The target was the YfcL protein of Marinomonas, with the sequence: MTLNFSERADQLTDQLRIIEHESHDSDELFYCAYILGLLGLHSSVEGDGSLTFDQYFYNELQATISAENLTEEDRAAINTLWKKVTT

The starting binder was a nanobody of 123 residues: EVQLLESGGGEVQPGGSLRLSCAASGFIRGLSLWSWYRQAPGKQREWVSTILSPGSPQYAESVKGRFTISRDNAKNTLYLQMSSLRAEDTAVYYCAKEILVPIGRGQEWVAYWGQGTLVTVKP

In silico complex, binder last:
């Protein structure tokens, strides 16, 4: 069966919770919290069939991290974590 | 720590317009939301609008089409453009910034509030 938006968001949340639980790095914990928080804010969105959840959420993630006062190192690390959980 | 200061409130006739501003000072690294709330005399505080990014505003049904939320990241300022004002819009308007912070393992939303600005719509 194909995952809908909420099912995919839940799956990614579960993967990030595992990384969060096993982490010893305060920056990694921050990046986990960042993506987990944003997933929670977008968890009720329904797709119209034009994008997968991963494509939709990636676009929202880029808009969000570019608008926040984050370092380029933070932005890069957040994107690395996103790639890790989506591949 | 973040401090918020609202401005732009005042008295206006029905159908009029006002623009509220909320200037933030200080900075906490994290995912953040900006919101407007309002509280009329004798009523509970109610949510008005939230913005995460310029393309993601949300509005309470009672203000949709009349109010526009926006943010200016360079000025660290939130705005609420109010139009077609009605008597029921009379309230103290509060700016809020919620920041997601890690707490060891896990995270919590921490809210910062302004002191409010009064909007009065007179008949």
């Amino acid at each position: 069966m194909t995952l809908n938006f909420s099912e995919r968001a839940d799956q990614l949340t579960d993967q990030l919770r595992i990384i969060e639980h096993e982490s010893h790095d305060s920056d990694e914990l921050f990046y986990c919290a960042y993506i987990l928080g944003l997933l929670g804010l977008h968890s009720s969105v329904e797709g119209d069939g034009s994008l997968t959840f991963d494509q939709y959420f990636y676009n929202e993630l880029q808009a969000t991290i570019s608008a926040e006062n984050l370092t380029e190192e933070d932005r890069a690390a957040i994107n690395t974590l996103w790639k890790k959980v989506t591949t | 720590e973040v401090q918020l200061l609202e401005s732009g409130g005042g008295e206006v006739q029905p159908g009029g317009s006002l623009r509220l501003s909320c200037a933030a000072s200080g900075f906490i690294r994290g995912l953040s939301l900006w919101s407007w709330y309002r509280q009329a005399p004798g009523k509970q505080r109610e949510w008005v609008s939230t913005i995460l990014s310029p393309g993601s505003p949300q509005y309470a049904e009672s203000v949709k089409g009349r109010f526009t939320i926006s943010r200016d990241n360079a000025k660290n300022t939130l705005y609420l453009q109010m139009s077609s004002l009605r008597a029921e819009d009379t309230a103290v308007y509060y700016c809020a910034k919620e920041i997601l912070v890690p707490i060891g393992r896990g995270q919590e939303w921490v809210a910062y509030w302004g002191q409010g600005t009064l909007v009065t719509v007179k008949p």

The site was largely helical. It combined a mostly nonpolar stretch of the target, including Phe30, Ala33, Tyr34, Gly37, Leu38 and Leu41, with acidic residues such as Glu20, Asp27, Glu68 and Asp74. The nanobody engaged it through all three complementarity-determining regions (CDRs). Residues are numbered sequentially along each chain, without an antibody numbering scheme.

Every structure and binding outcome described here came from computation rather than experiment. Each mutant was compared with its parent, the best design at that point.

## Mutant 1: Leu31Asn

The first change, Leu31Asn, was predicted to hurt binding severely. In the parent, this CDR1 leucine lay against Tyr34, Gly37 and Leu38 of the target. The mutant gave no reliable bound structure, but a polar amide was presumably a poor substitute on so nonpolar a surface.

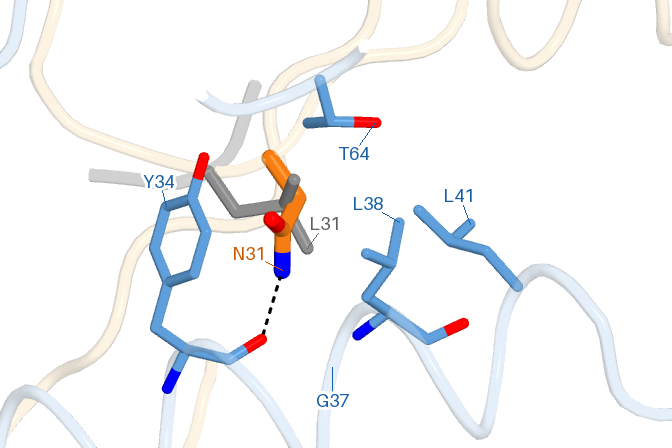
Leu31Asn, with the old side chain in gray, the new one in orange, and target residues including Tyr34, Gly37 and Leu38 in blue. Each close-up shows one of several predicted models, with close polar atoms joined by dashes; only those that persist from model to model count as bonds in the text.

## Mutant 2: Arg29Trp

Introduced into the parent, Arg29Trp produced a large loss in predicted binding. Arg29 of CDR1 had formed salt bridges with the target's Asp27 and Asp74 while resting against its Phe30. Tryptophan offered no charge to pair with these acids, which may explain why the complex could no longer be modelled with confidence.

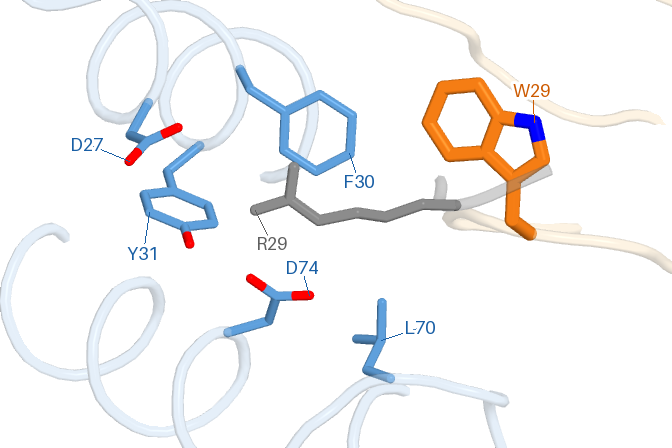
Arg29Trp beside target Asp27, Phe30 and Asp74.

## Mutant 3: Arg29Leu

The computed affinity of Arg29Leu came out far behind that of the parent. No dependable binding mode emerged. Leucine might in principle have covered target Phe30, but it could not have replaced either salt bridge.

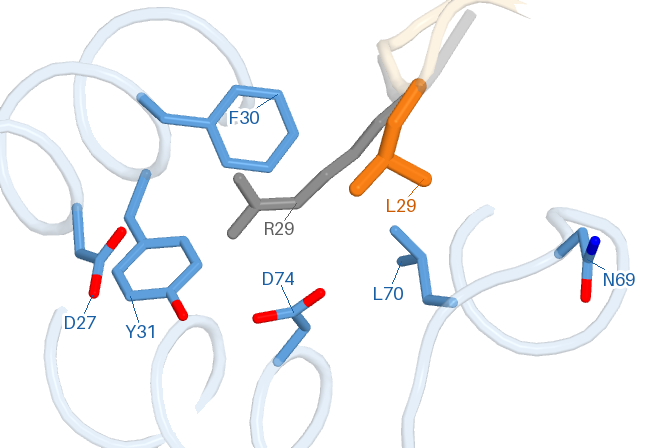
Arg29Leu with Asp27, Phe30 and Asp74 of the target.

## Mutant 4: Leu31Lys

Modelling suggested that Leu31Lys greatly hindered recognition of the target. The binder's placement became uncertain, plausibly because a long, charged side chain fitted badly where leucine had met target Tyr34, Gly37 and Leu38.

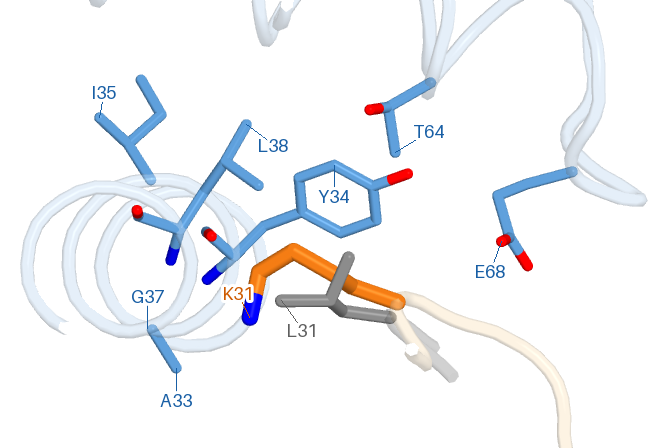
Leu31Lys among target Tyr34, Gly37, Leu38 and Glu68.

## Mutant 5: Leu31Val + Gly106Tyr

Leu31Val + Gly106Tyr was expected to be highly detrimental to binding. It shortened the CDR1 leucine and added a ring at Gly106 of CDR3, whose backbone had hydrogen-bonded to target Glu20. No trustworthy complex was obtained, and this mutant alone could not apportion the loss between the changes.

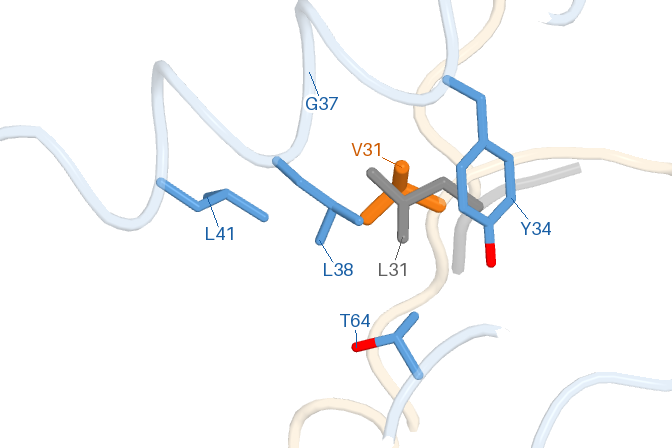
The Leu31Val change near target Tyr34, Gly37 and Leu38.

## Mutant 6: Gly106Asn

Gly106Asn, considered next, hurt predicted binding. The backbone hydrogen bond to target Glu20 disappeared, and the asparagine found no lasting partner. The binder's Arg105 and Gln107 gained hydrogen bonds to Glu20, the former to its backbone, without making up the difference. The loop may have depended on the conformational freedom of glycine.

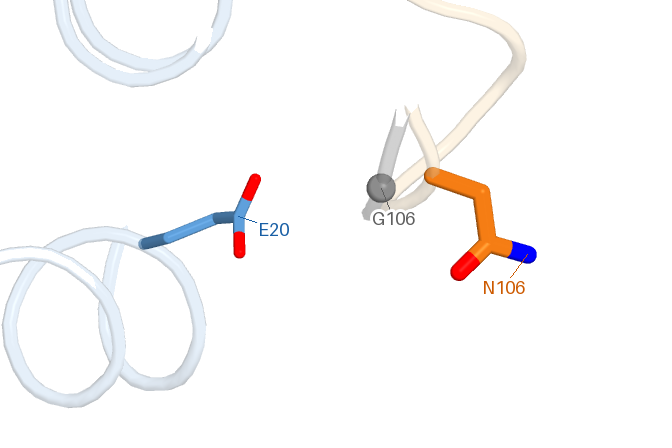
Gly106Asn and target Glu20.

## Mutant 7: Leu31Val

Introduced alone, Leu31Val produced a large loss in computed binding. The binder again could not be placed reliably, so this change sufficed for a loss like that of the double mutant. Valine is nonpolar, but being shorter and branched nearer the backbone, it probably could not reproduce leucine's fit against target Tyr34, Gly37 and Leu38.

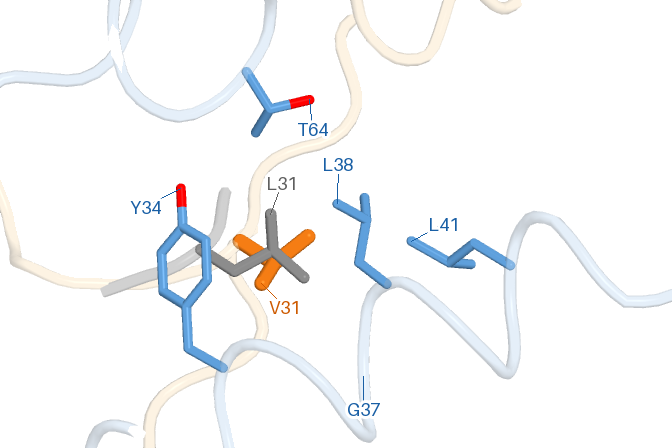
Leu31Val with target Tyr34, Gly37, Leu38 and Leu41.

## Mutant 8: Ser32Lys

Set against the parent, still the starting design, Ser32Lys came out behind in predicted affinity. Ser32 of CDR1 had hydrogen-bonded to target Glu68 through both backbone and side chain. Lysine replaced these bonds with a salt bridge, and binder Arg29 gained a hydrogen bond to target Tyr31. A flexible ion pair was apparently worth less than the compact grip of serine.

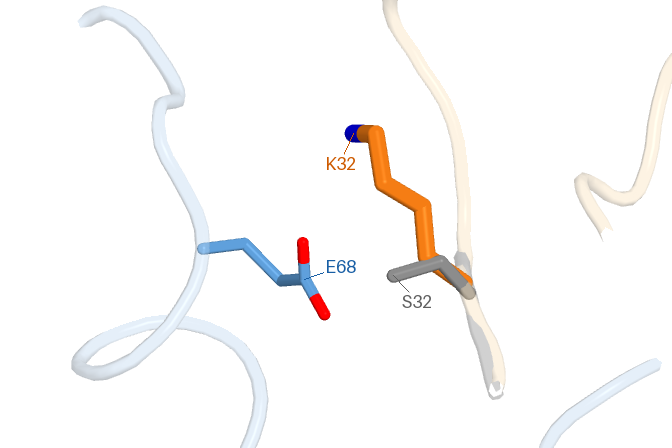
Ser32Lys beside target Glu68.

## Mutant 9: Pro102Val

The model suggested that Pro102Val enhanced recognition, and this mutant became the parent. Like proline, valine at this CDR3 position lay against target Phe30. Nearby, binder Arg105 gained a hydrogen bond to the backbone of target Glu20 but stopped packing against His21, and binder Gly106 lost its bond to Glu20. These exchanges did not clearly explain the gain, although removing proline's constraint may have let the loop settle more favorably.

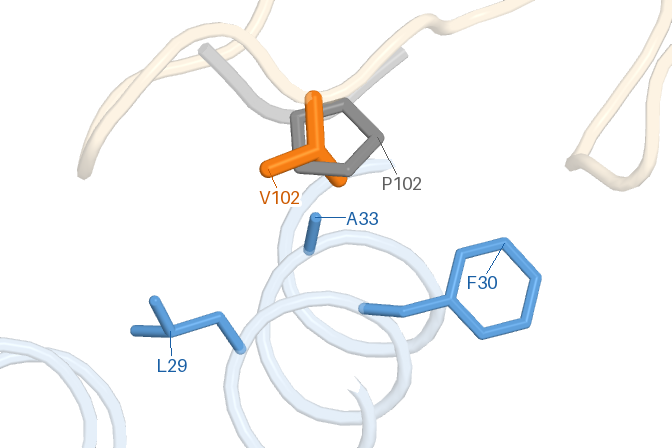
Pro102Val with target Leu29, Phe30 and Ala33.

## Mutant 10: Val102Phe

Relative to the new parent, Val102Phe was predicted to be strongly detrimental. The ring reached target Ala33 as well as Phe30, but binder Arg105 lost its hydrogen bond to the backbone of target His21. The added bulk may have displaced the rest of CDR3, and valine was kept.

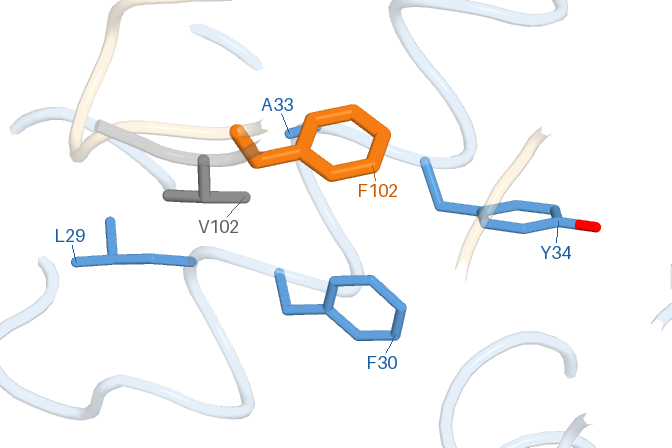
Val102Phe near target Leu29, Phe30, Ala33 and Tyr34.

## Mutant 11: Gln107Arg

Another CDR3 change, Gln107Arg, helped predicted binding and was carried forward. Glutamine had rested on target Ala33. Arginine kept that contact, extended it to Leu36 and formed a salt bridge with Glu20, while the backbone bond from binder Ser32 to target Glu68, seen at the start, was regained. Together these gains seemingly outweighed the nearby positive charge of target Arg17.

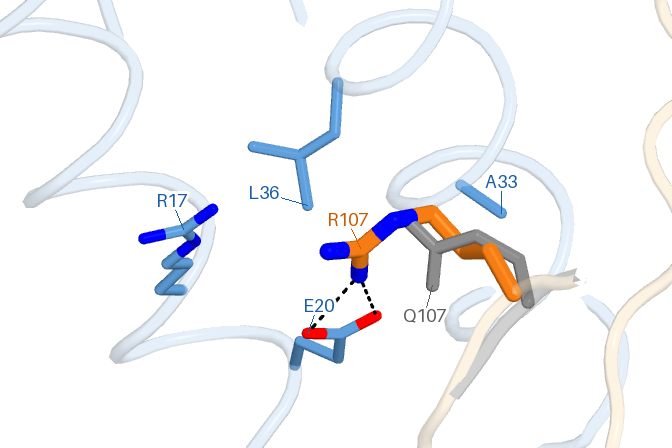
Gln107Arg among target Arg17, Glu20, Ala33 and Leu36.

## Mutant 12: Arg29Tyr

Placed in this parent, Arg29Tyr produced a large loss in modelled binding. Tyrosine lay against target Phe30, Asn69, Leu70 and Thr71 and hydrogen-bonded to Thr71 and Asp74, while the backbones of binder Ile28 and Gly30 bonded to Asn69. However, both salt bridges were gone, binder Ser32 lost its backbone bond to target Glu68, and binder Val102 traded target Leu29 for Ala33. The new neutral contacts apparently could not replace the charge pairing.

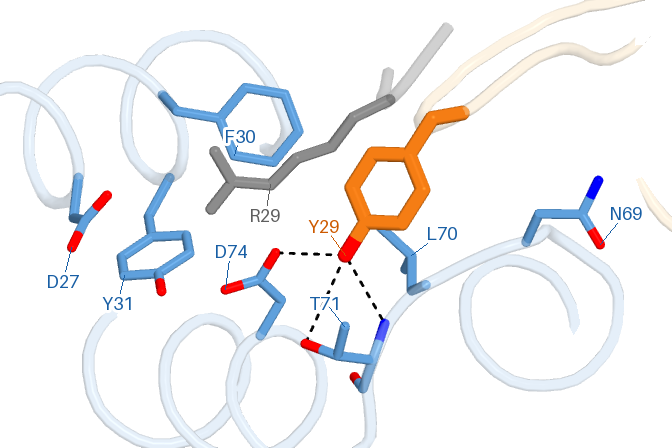
Arg29Tyr with target Asp27, Phe30, Asn69, Thr71 and Asp74.

## Mutant 13: Phe27Arg

The predicted affinity of Phe27Arg came out about even with that of the parent, which was retained. Both side chains at this CDR1 position leaned on target Asn69, suggesting that the contact did not require an aromatic ring.

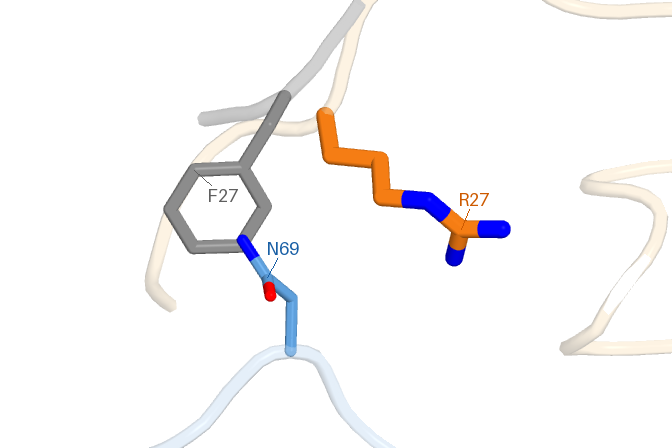
Phe27Arg next to target Asn69.

## Mutant 14: Ser53Leu + Pro57Ile

The calculations suggested that Ser53Leu + Pro57Ile enhanced recognition, and both CDR2 changes passed into the parent. Ser53 had touched target Ala63, whereas leucine covered Thr64 as well. Neither proline nor isoleucine at position 57 made persistent contact, and binder Arg105 gained a hydrogen bond to target His24. Broader packing by leucine was a plausible cause, but neither change was tested alone.

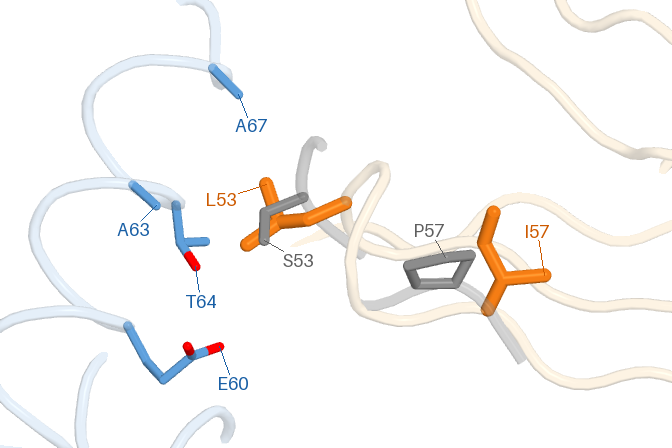
Ser53Leu + Pro57Ile with target Glu60, Ala63, Thr64 and Ala67.

## Mutant 15: Gly106Tyr

On its own, Gly106Tyr was computed to be detrimental relative to the parent. Glycine by now only grazed target Glu20, and tyrosine made no stable contact. Among its binder neighbors, Arg105 lost its bond to target His24 and Arg107 its contact with target Leu36. Binder Val102 shifted toward target Ala33, leaving target Leu29 to Arg105. As with asparagine, a side chain here seemed to disturb the surrounding loop.

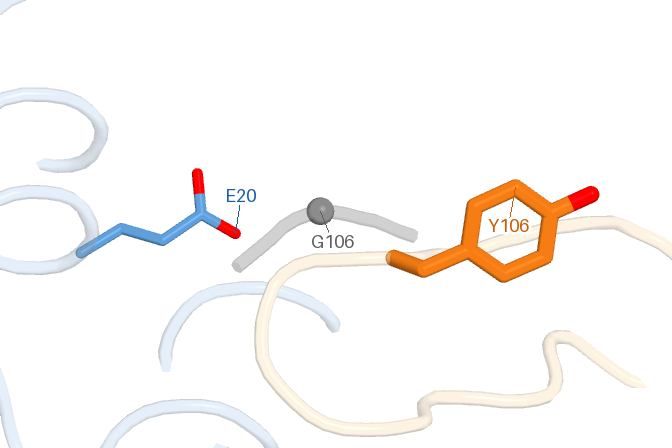
Gly106Tyr and target Glu20.

## Mutant 16: Leu31Ile

Back in CDR1, Leu31Ile was predicted to hurt binding severely. No credible complex was found, although isoleucine matches leucine in size and nonpolar character. The target surface at Tyr34, Gly37 and Leu38 therefore appeared to select for side-chain shape, down to the position of the branch.

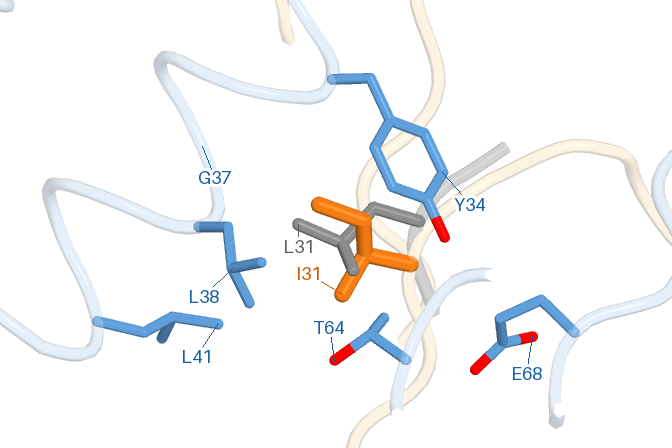
Leu31Ile among target Tyr34, Gly37, Leu38 and Leu41.

## The resulting design and the target's preferences

The best design carried Ser53Leu + Pro57Ile + Pro102Val + Gln107Arg. Its interface was modelled with confidence, and it was predicted to bind far better than the starting nanobody.

Its sequence was: EVQLLESGGGEVQPGGSLRLSCAASGFIRGLSLWSWYRQAPGKQREWVSTILLPGSIQYAESVKGRFTISRDNAKNTLYLQMSSLRAEDTAVYYCAKEILVVIGRGREWVAYWGQGTLVTVKP

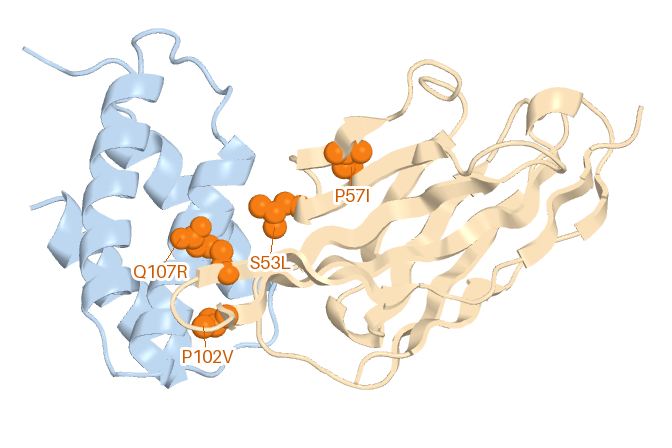
The whole final complex, with the target in pale blue, the binder in pale orange, and the side chains that differ from the start as orange spheres.

Against this target, the predictions favored a binder anchored by CDR1: arginine at position 29 to pair with target Asp27 and Asp74, leucine at 31 to fit Tyr34, Gly37 and Leu38, and serine at 32 to hydrogen-bond to Glu68. Binder position 27 accepted either phenylalanine or arginine. The binder's Leu33, Leu52 and Trp109 all met target Leu41, but were never varied.

In CDR3, the predictions favored a modest nonpolar valine at 102 against target Leu29 and Phe30, glycine at 106, and arginine at 107 to reach target Glu20, with the unvaried Arg105 supplying hydrogen bonds. In CDR2, they favored leucine at 53, over target Ala63 and Thr64, together with isoleucine at 57. They weighed against removing the binder's charge at 29, making even conservative replacements at 31, and placing lysine at 32, a bulky ring at 102 or a side chain at 106, even when such changes brought new contacts.